Substitutions in a minibinder against a Streptomyces TNT domain-containing protein

The target is a TNT domain-containing protein from Streptomyces.

Target sequence: MGMHLRRRLAVLVAGALFALGGSGTGAVAHAPSAHTAPADGTVASDCPKEDRAAPATMPLDRPPGDRDDFYRGIWQLGPDELPRRGPIGEMLRGYDRTGGMSISAFMRCYWNSDAKNWWYPKAEGFLLDDDDRPIKGKVTLRRGQYVDLFGTGEGRFLAPAGTPYRLRAIPPGNLNTYDKDYPYSYRLYRVGKSFPVDAGPVAAWFGQPGGGLQYVVNAQYFPPTPDRINIPWLLKRGYLERVN

Starting binder sequence: MELTESERKEISENGYQVFESLDEDGGKRLRVYLVKGGRVVARVELQFKSPEDYEHAKYMLQFLFELAKSDDEDLEKLFKKLVKKIKKKLKKK

Predicted complex (target, then binder):
Amino acid sequence: MGMHLRRRLAVLVAGALFALGGSGTGAVAHAPSAHTAPADGTVASDCPKEDRAAPATMPLDRPPGDRDDFYRGIWQLGPDELPRRGPIGEMLRGYDRTGGMSISAFMRCYWNSDAKNWWYPKAEGFLLDDDDRPIKGKVTLRRGQYVDLFGTGEGRFLAPAGTPYRLRAIPPGNLNTYDKDYPYSYRLYRVGKSFPVDAGPVAAWFGQPGGGLQYVVNAQYFPPTPDRINIPWLLKRGYLERVN
Amino acid sequence: MELTESERKEISENGYQVFESLDEDGGKRLRVYLVKGGRVVARVELQFKSPEDYEHAKYMLQFLFELAKSDDEDLEKLFKKLVKKIKKKLKKK
């Protein structure tokens, strides 16, 4: 029987869950699309093509800038330089944009040239159990809680503020700046009125480990059920408040 | 390892808890007790060779803390599913 240190452990207290932190989603991603998937026979053999969602229904917008502004001249891979300090720099600690893959292998695996957007994982990116069901539950985000994202702010995906970028399993292009008021597309919110979300760990994707917690806004939790729900819808109604 | 008196008190008041200790070799050991209403409903011990794997597992388990604030889900079942995924990842190392 081994001797173990009696240490004070991380207790579930507000301070133990980093009040500040990182983002949930990139581009406005509707629920997985009902589009007929195109042939994907050009994907590299080590890509998880069977775990893809249907192709995105809208192309990803190119950020402003010249070729030299982007990593290796490829705008999908994000800005050429990433911050090393501050909150965004801390969330990027240990981040490898292509997850150890070569650039060509990464783009062949994850970029859908027909849709001009990424291949995203099925089941809204939730980690799956052995029966291919998402590991998730319903959680109430409470007034005063901080959540964030890297992206346009038009989607349904959020994370506990401060979540490391590699644990979000979103593409490096989500770090592009489209609006100079939101460098690296980082958006931080505070919950203004409590509301329920789907919550669960993110699946590994884009060569990243995933496993960070994501919150997915679900219209069915808001009677009467709106036809479409997104971050702007929540902001207009006071469920979220902009911090930056 | 057994829960301390302080830990039992916190658990009875606030639901689920995550416990951590360092082993004698400087590695990381994470004990997770899933307690509801003062009773242990699930327990696992995970051992890590790298700090990255330890921190990764802690982030994955954060999900359970969020669900513990809600009574809507079968948390023991989700705990078992999540632990299985963590163990599978560690086995690849």
């Amino acid at each position: 029987m081994g001797m173990h240190l009696r240490r004070r452990l991380a207790v579930l207290v507000a301070g133990a869950l980093f009040a500040l932190g990182g983002s949930g989603t990139g581009a406005v991603a509707h629920a997985p699309s009902a589009h007929t998937a195109p042939a994907d026979g050009t994907v590299a053999s080590d890509c998880p093509k069977e775990d893809r969602a249907a192709p995105a229904t809208m192309p990803l917008d190119r950020p402003p800038g010249d070729r030299d502004d982007f990593y290796r001249g490829i705008w999908q891979l994000g800005p050429d330089e990433l911050p090393r300090r501050g909150p965004i720099g801390e969330m990027l600690r240990g981040y490898d944009r292509t997850g150890g893959m070569s650039i060509s292998a990464f783009m062949r695996c994850y970029w859908n040239s027909d849709a001009k957007n990424w291949w995203y994982p099925k089941a809204e990116g939730f980690l799956l159990d052995d029966d291919d069901r998402p590991i998730k539950g319903k959680v109430t985000l409470r007034r005063g809680q901080y959540v964030d994202l890297f992206g346009t702010g038009e989607g349904r995906f959020l994370a506990p503020a401060g979540t490391p970028y590699r644990l979000r399993a979103i593409p490096p292009g989500n770090l592009n700046t489209y609006d100079k008021d939101y460098p690296y597309s980082y958006r931080l919110y505070r919950v203004g009125k409590s509301f329920p979300v789907d919550a669960g760990p993110v699946a590994a994707w884009f060569g990243q480990p995933g496993g960070g917690l994501q919150y997915v806004v679900n219209a069915q939790y808001f009677p009467p059920t709106p036809d479409r729900i997104n971050i702007p819808w929540l902001l207009k109604r006071g469920y979220l408040e902009r911090v930056n | 390892m057994e829960l301390t008196e302080s830990e039992r008190k916190e658990i009875s008041e606030n639901g689920y808890q995550v416990f951590e200790s360092l082993d004698e070799d400087g590695g990381k050991r994470l004990r997770v007790y899933l307690v509801k209403g003062g009773r242990v409903v699930a327990r696992v011990e995970l051992q890590f060779k790298s700090p990255e794997d330890y921190e990764h597992a802690k982030y994955m388990l954060q999900f359970l803390f969020e669900l513990a604030k809600s009574d809507d889900e079968d948390l023991e079942k989700l705990f078992k599913k999540l632990v299985k995924k963590i163990k599978k990842k560690l086995k690849k190392k």

All structures and binding outcomes here are computational estimates, and none has been measured.

The first design changes the binder by E24Q+Y59Q+K85N. E24 has no steady contact, Y59 rests against target P164 and L167, and K85 touches target L127 and D129, hydrogen-bonds to the L128 backbone and forms a salt bridge with D130. When these substitutions are modeled, the complex is greatly destabilized. The binder shifts, with Q59 keeping only target L167 and N85 only target L127. Either shorter side chain could be responsible.

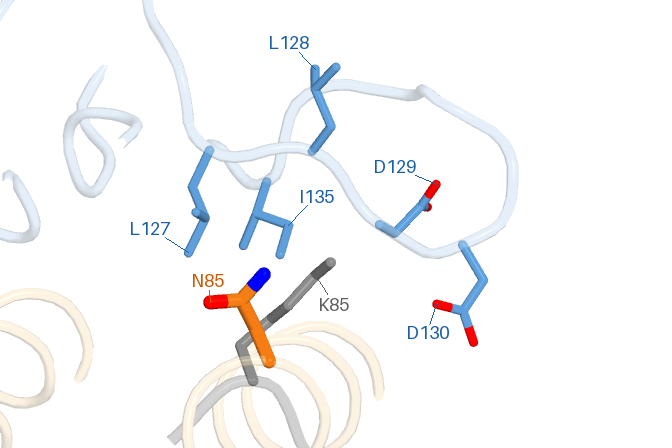
K85N is shown near target L127, L128, D129 and D130, with the old side chain gray, the new one orange and target residues blue. Throughout, dashed lines are the polar contacts of just the one model drawn; the discussion ignores those that don't recur across predictions.

The starting binder remains the parent sequence and receives K81W+K85D. Its K81 touches target I135 and pairs with D129, while its K85 pairs with target D130. Severe impairment of predicted binding follows. No reliable pose emerges, but removing two positive charges and adding a negative one probably suits this acidic loop poorly.

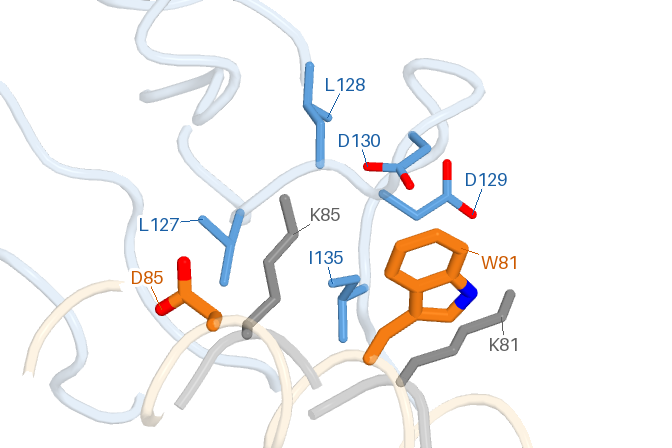
K81W+K85D is shown near target L127, D129, D130 and I135.

In Q17M+D72E+K84H, the original residues respectively graze target V11, graze K138 and form a salt bridge with D130. Predicted affinity stays near that of the parent sequence, which is kept. In a shifted pose, M17 brushes target R7, E72 hydrogen-bonds to the target K138 backbone, and H84 to target D130. These bonds may offset the lost salt bridge.

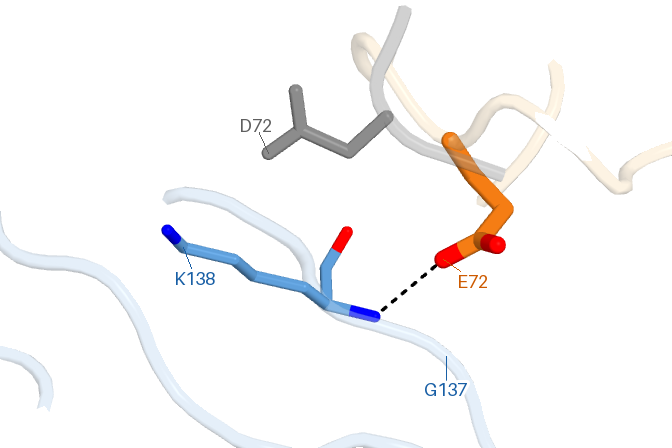
D72E is shown near target G137 and K138.

R31L+Q62L replaces an arginine without steady contact and a glutamine that skims target P160 and L213. In the model, the complex is destabilized. L31 finds no partner, and L62 only brushes target V13 and L213. These small contact changes do not explain the loss.

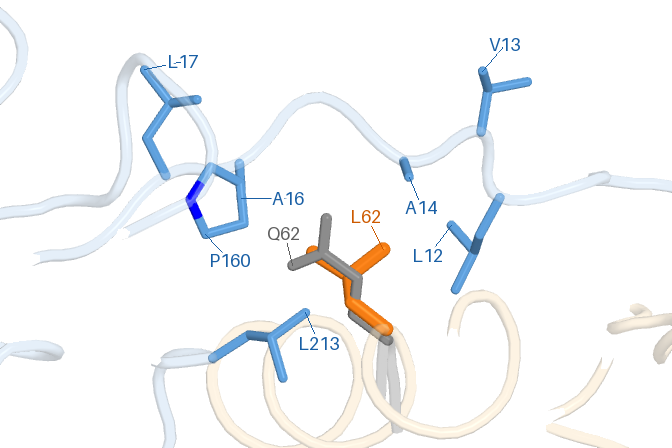
Q62L is shown near target V13, P160 and L213.

The binder is changed by K9I+F65E, at two helical positions with no steady target contact. Predicted binding is enhanced, and this design becomes the parent sequence. Neither new residue engages the target, but the pose shifts: binder Q62 settles against target L213, and binder S70 meets target V139 and hydrogen-bonds to the T140 backbone. The benefit seems indirect and cannot be assigned to either substitution alone.

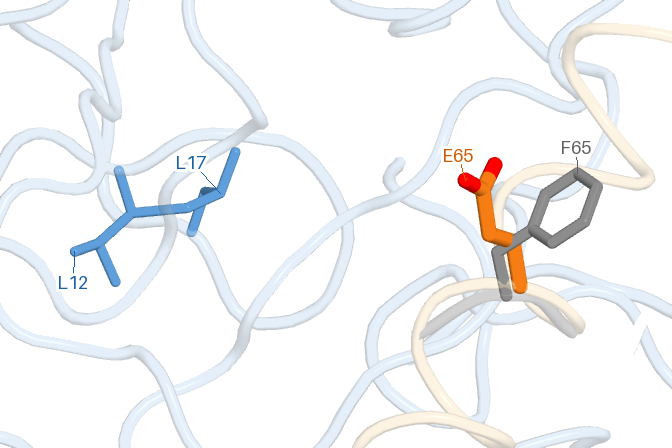
F65E is shown near target L12 and L17.

L82Y+K84L alters a leucine that grazes target L127 and P201 and a lysine paired with target D130. Predicted affinity falls far below that of the parent sequence. Y82 leans on target L127 and P201, but L84 has no partner, and the shifted binder loses its bond to target T140. Unlike the tolerated histidine, leucine offers the target aspartate no polar group, which may contribute.

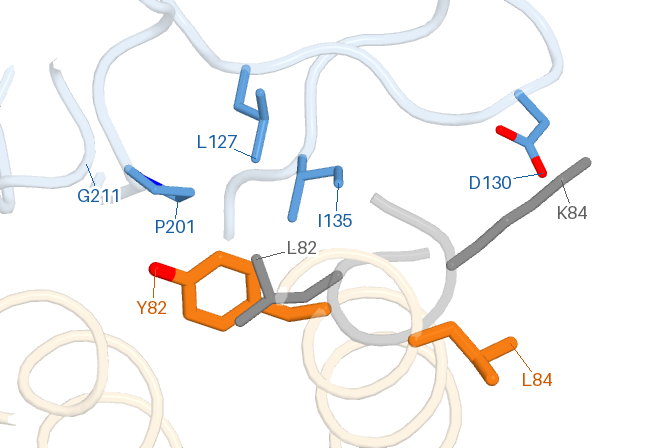
L82Y+K84L is shown near target L127, D130 and P201.

D25E+V35F+E55I changes three residues that lack steady target contacts. When it is modeled, the complex is destabilized. The replacements also make none, but the binder moves, its E52 gaining a salt bridge with target R166 and its S70 leaving target V139. Any effect is probably indirect.

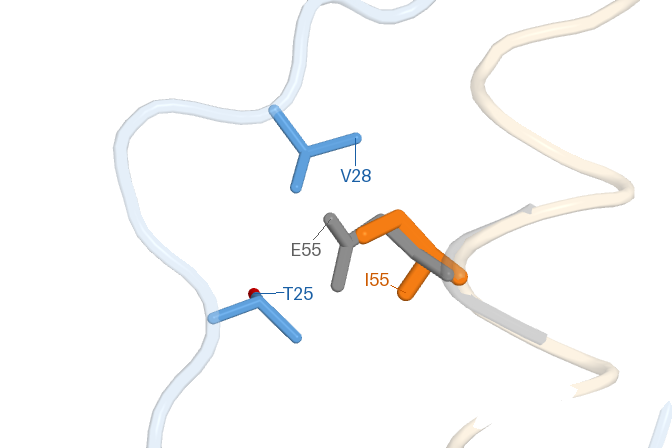
E55I is shown near target T25 and V28, with the old binder laid onto the new pose.

The binder next receives E66V+K81Y+K85F. E66 touches target L213 and hydrogen-bonds to Y215, K81 pairs with target D129, and K85 bonds to the target L128 backbone. The predicted consequence is impaired binding. In a shifted pose, V66 meets target G137 and V139, Y81 lies along target D129, D130 and I135, and F85 touches target L127 and G211. The new packing apparently fails to repay the lost polar interactions.

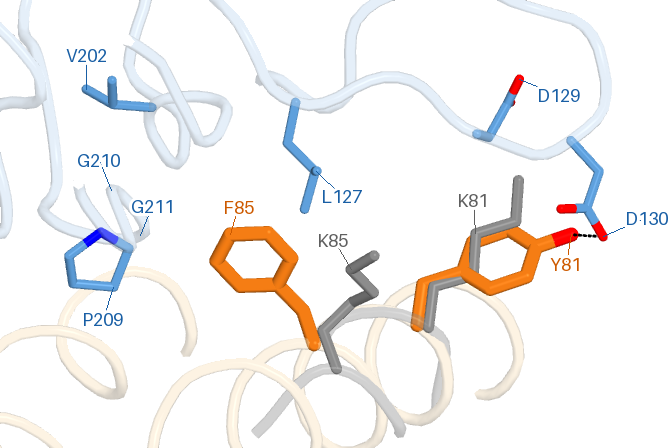
K81Y+K85F is shown near target L127, D129, D130 and G211, with the old binder laid onto the new pose.

Y59H+Q62M replaces the tyrosine against target P164 and L167 and the glutamine against target P160 and L213. Predicted affinity is about level with the parent sequence, which stays in place. H59 preserves both contacts, while M62 keeps only target P160. A smaller ring thus seems able to cover the nonpolar patch that binder Q59 only partly reached.

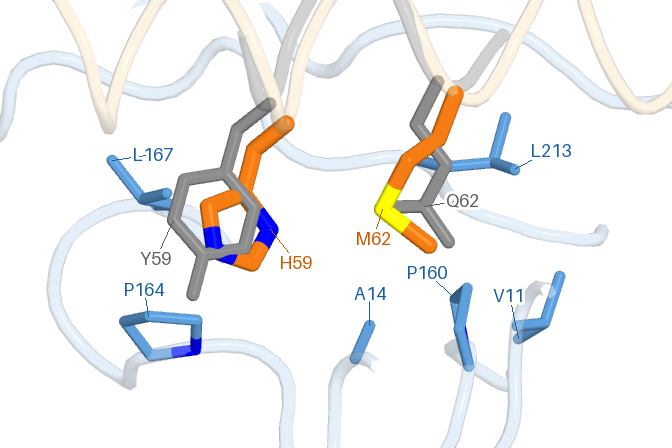
Y59H+Q62M is shown near target P160, P164, L167 and L213.

In D72E+L78Y+K81Q, the original D72 bonds to the target K138 backbone, L78 touches target I135 and K136, and K81 pairs with target D129. The modeled complex is essentially unaffected, and the substitutions are not kept. E72 has no steady contact, Y78 adds a hydrogen bond to the target K136 backbone, and Q81 retains only target I135. The salt bridge to target D129 appears dispensable here, perhaps because the new bond compensates.

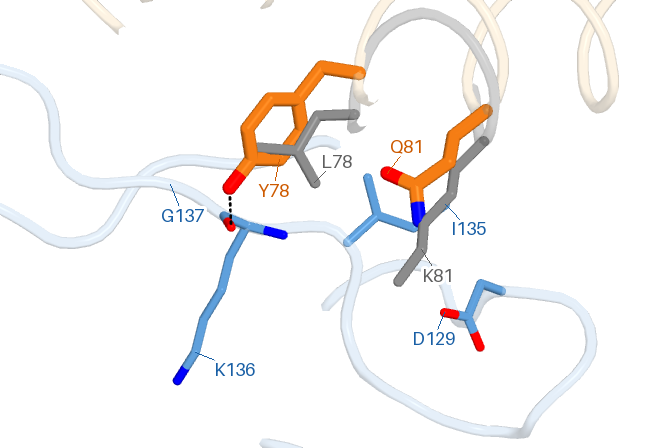
L78Y+K81Q is shown near target D129, I135 and K136.

The binder is changed by D72E+K93S, at the aspartate bonded to target K138 and a terminal lysine without steady contact. No net effect on binding is predicted, so the parent sequence stands. E72 keeps the backbone bond and S93 stays free. Binder Q62 leaves target L213 and binder S70 loses its bond to target T140, suggesting that neither contact is essential.

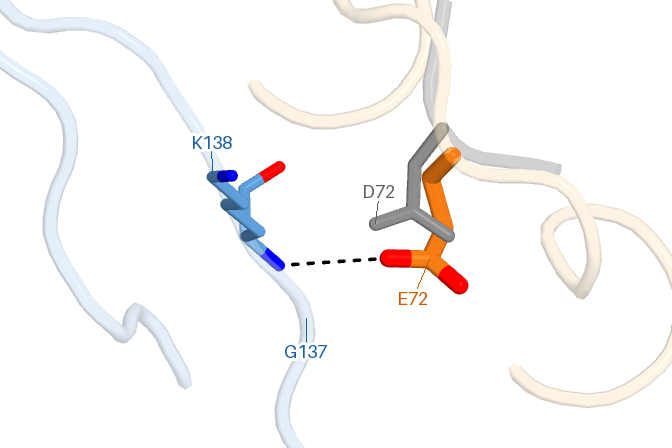
D72E is shown beside target G137 and K138.

H56Q+Q62I+E66Y alters the binder's second helix. H56 touches target L167 and bonds to the G210 backbone, Q62 meets target P160 and L213, and E66 bonds to target Y215. Predicted affinity is greatly diminished relative to the parent sequence. The pose shifts, with Q56 bonding to the backbone of target P209 and G210, I62 grazing target L213, and Y66 resting on target V139 and L213. Losing the bond to target Y215 may matter, as with E66V, although neither design isolates it.

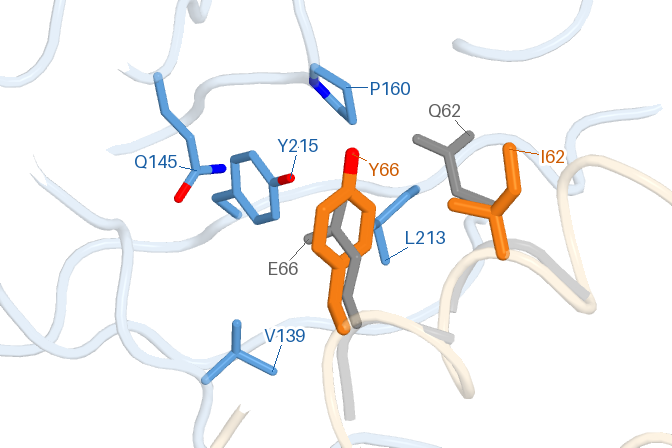
Q62I+E66Y is shown near target V139, P160, L213 and Y215.

E2K+H56F+K85A replaces a glutamate without steady contact and the residues bonded to the target backbone at G210 and L128. On modeling, the complex is strongly destabilized. In the shifted pose K2 stays free, F56 lies against target G210 and G211, and A85 scarcely reaches target L127 and I135. Neither phenylalanine nor alanine has a side chain that can restore those hydrogen bonds, a likely cost.

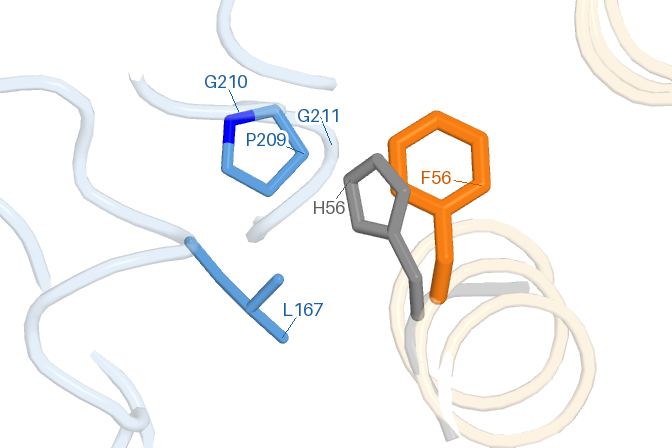
H56F is shown near target L167, P209, G210 and G211, with the old binder laid onto the new pose.

The binder receives K85M+K88Y, at lysines that bond to the target L128 backbone and pair with target D130, respectively. What follows is a large predicted impairment. M85 keeps only target L127, Y88 has no steady partner, and binder S70 loses target V139 and T140. Methionine resembles the nonpolar stem of lysine, so the missing charged tips at one or both positions are plausible causes.

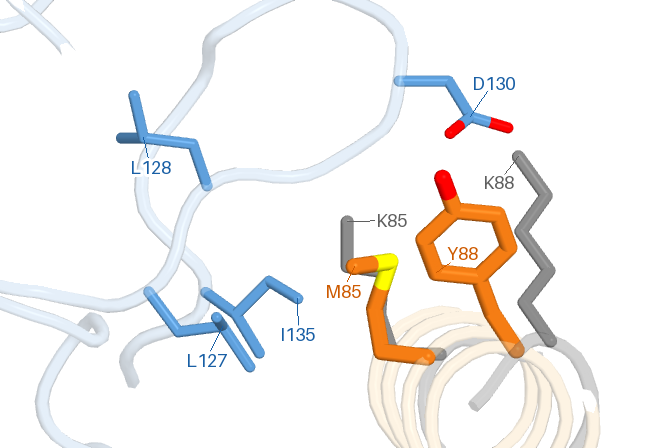
K85M+K88Y is shown near target L127, L128 and D130.

In F63N+D72W+K81F, the original F63 nestles among target K136, A199, G200, P201 and L213, D72 bonds to target K138, and K81 pairs with target D129. Expected affinity drops far below that of the parent sequence. The binder shifts, and N63 keeps only target L213 while bonding to the G211 backbone. W72 lies along target I135 to G137, and F81 touches target L127, D129 and I135. Removing the ring from a largely nonpolar site probably contributes.

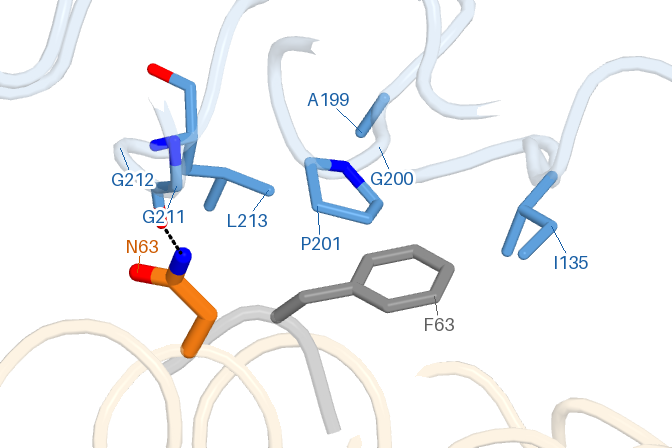
F63N is shown near target A199, G200, P201, G211 and L213.

D72Q+L82W changes the aspartate bonded to target K138 and the leucine that skims target L127 and P201. The modeled complex is destabilized. Q72 keeps the bond and adds target G137, while W82 presses against target L127, P201 and G211. Binder S70 loses target V139 and T140, so a bulky ring at binder position 82 may, as with L82Y, disturb the fit elsewhere.

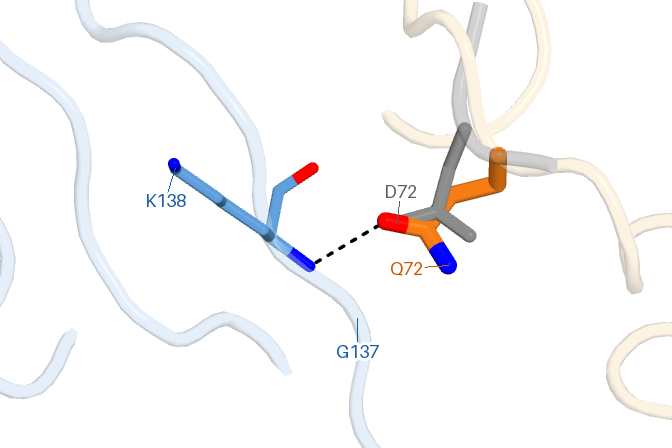
D72Q is shown near target G137 and K138.

The binder is changed by S12E+K69E+D72N. S12 has no steady contact, K69 lies near the similarly charged target R142, and D72 bonds to the target K138 backbone. Enhanced binding is predicted, and the substitutions are kept. In a shifted pose, E12 forms a salt bridge with target R6, the E69 backbone hydrogen-bonds to target R142, and N72 preserves its predecessor's bond. Better charge matching is the likely reason, though no substitution is tested alone.

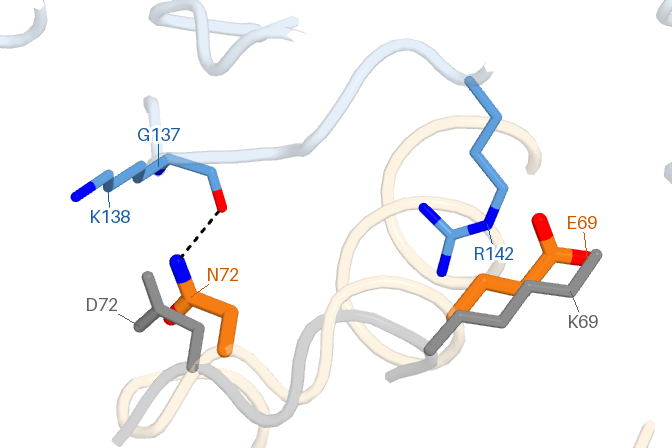
K69E+D72N is shown near target K138 and R142, with the old binder laid onto the new pose.

The best design overall carries K9I+S12E+F65E+K69E+D72N and is predicted to bind better than the starting binder: MELTESERIEIEENGYQVFESLDEDGGKRLRVYLVKGGRVVARVELQFKSPEDYEHAKYMLQFLEELAESDNEDLEKLFKKLVKKIKKKLKKK

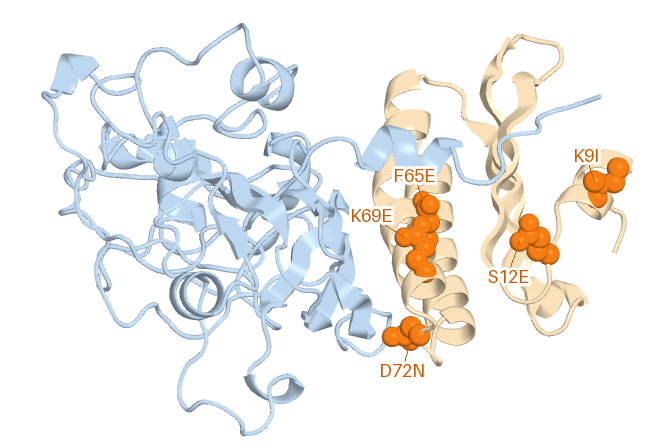
The whole final complex is shown with the target pale blue, the binder pale orange and side chains that differ from the start as orange spheres.

The predictions favor a binder whose second helix carries the central packing: an aromatic F63 against target A199 to P201 and L213, a tyrosine or histidine ring at position 59 against target P164 and L167, and L67 and S70 against target V139. They also favor hydrogen bonds from binder H56 to target G210 and from binder E66 to target Y215. On the third helix, they favor K85 at the target L128 backbone, since every design replacing it fares worse, and positive or hydrogen-bonding side chains at binder positions 84 and 88 facing target D130. Near target R6 and R142, they favor acidic residues at binder positions 12 and 69, while binder positions 72 and 81 tolerate some polar alternatives.

Because the substitutions come in groups, each preference is an inference. Taken together, the predictions argue against trading polar anchors for hydrophobic bulk, placing large rings at binder position 82, and bringing like charges together across the interface.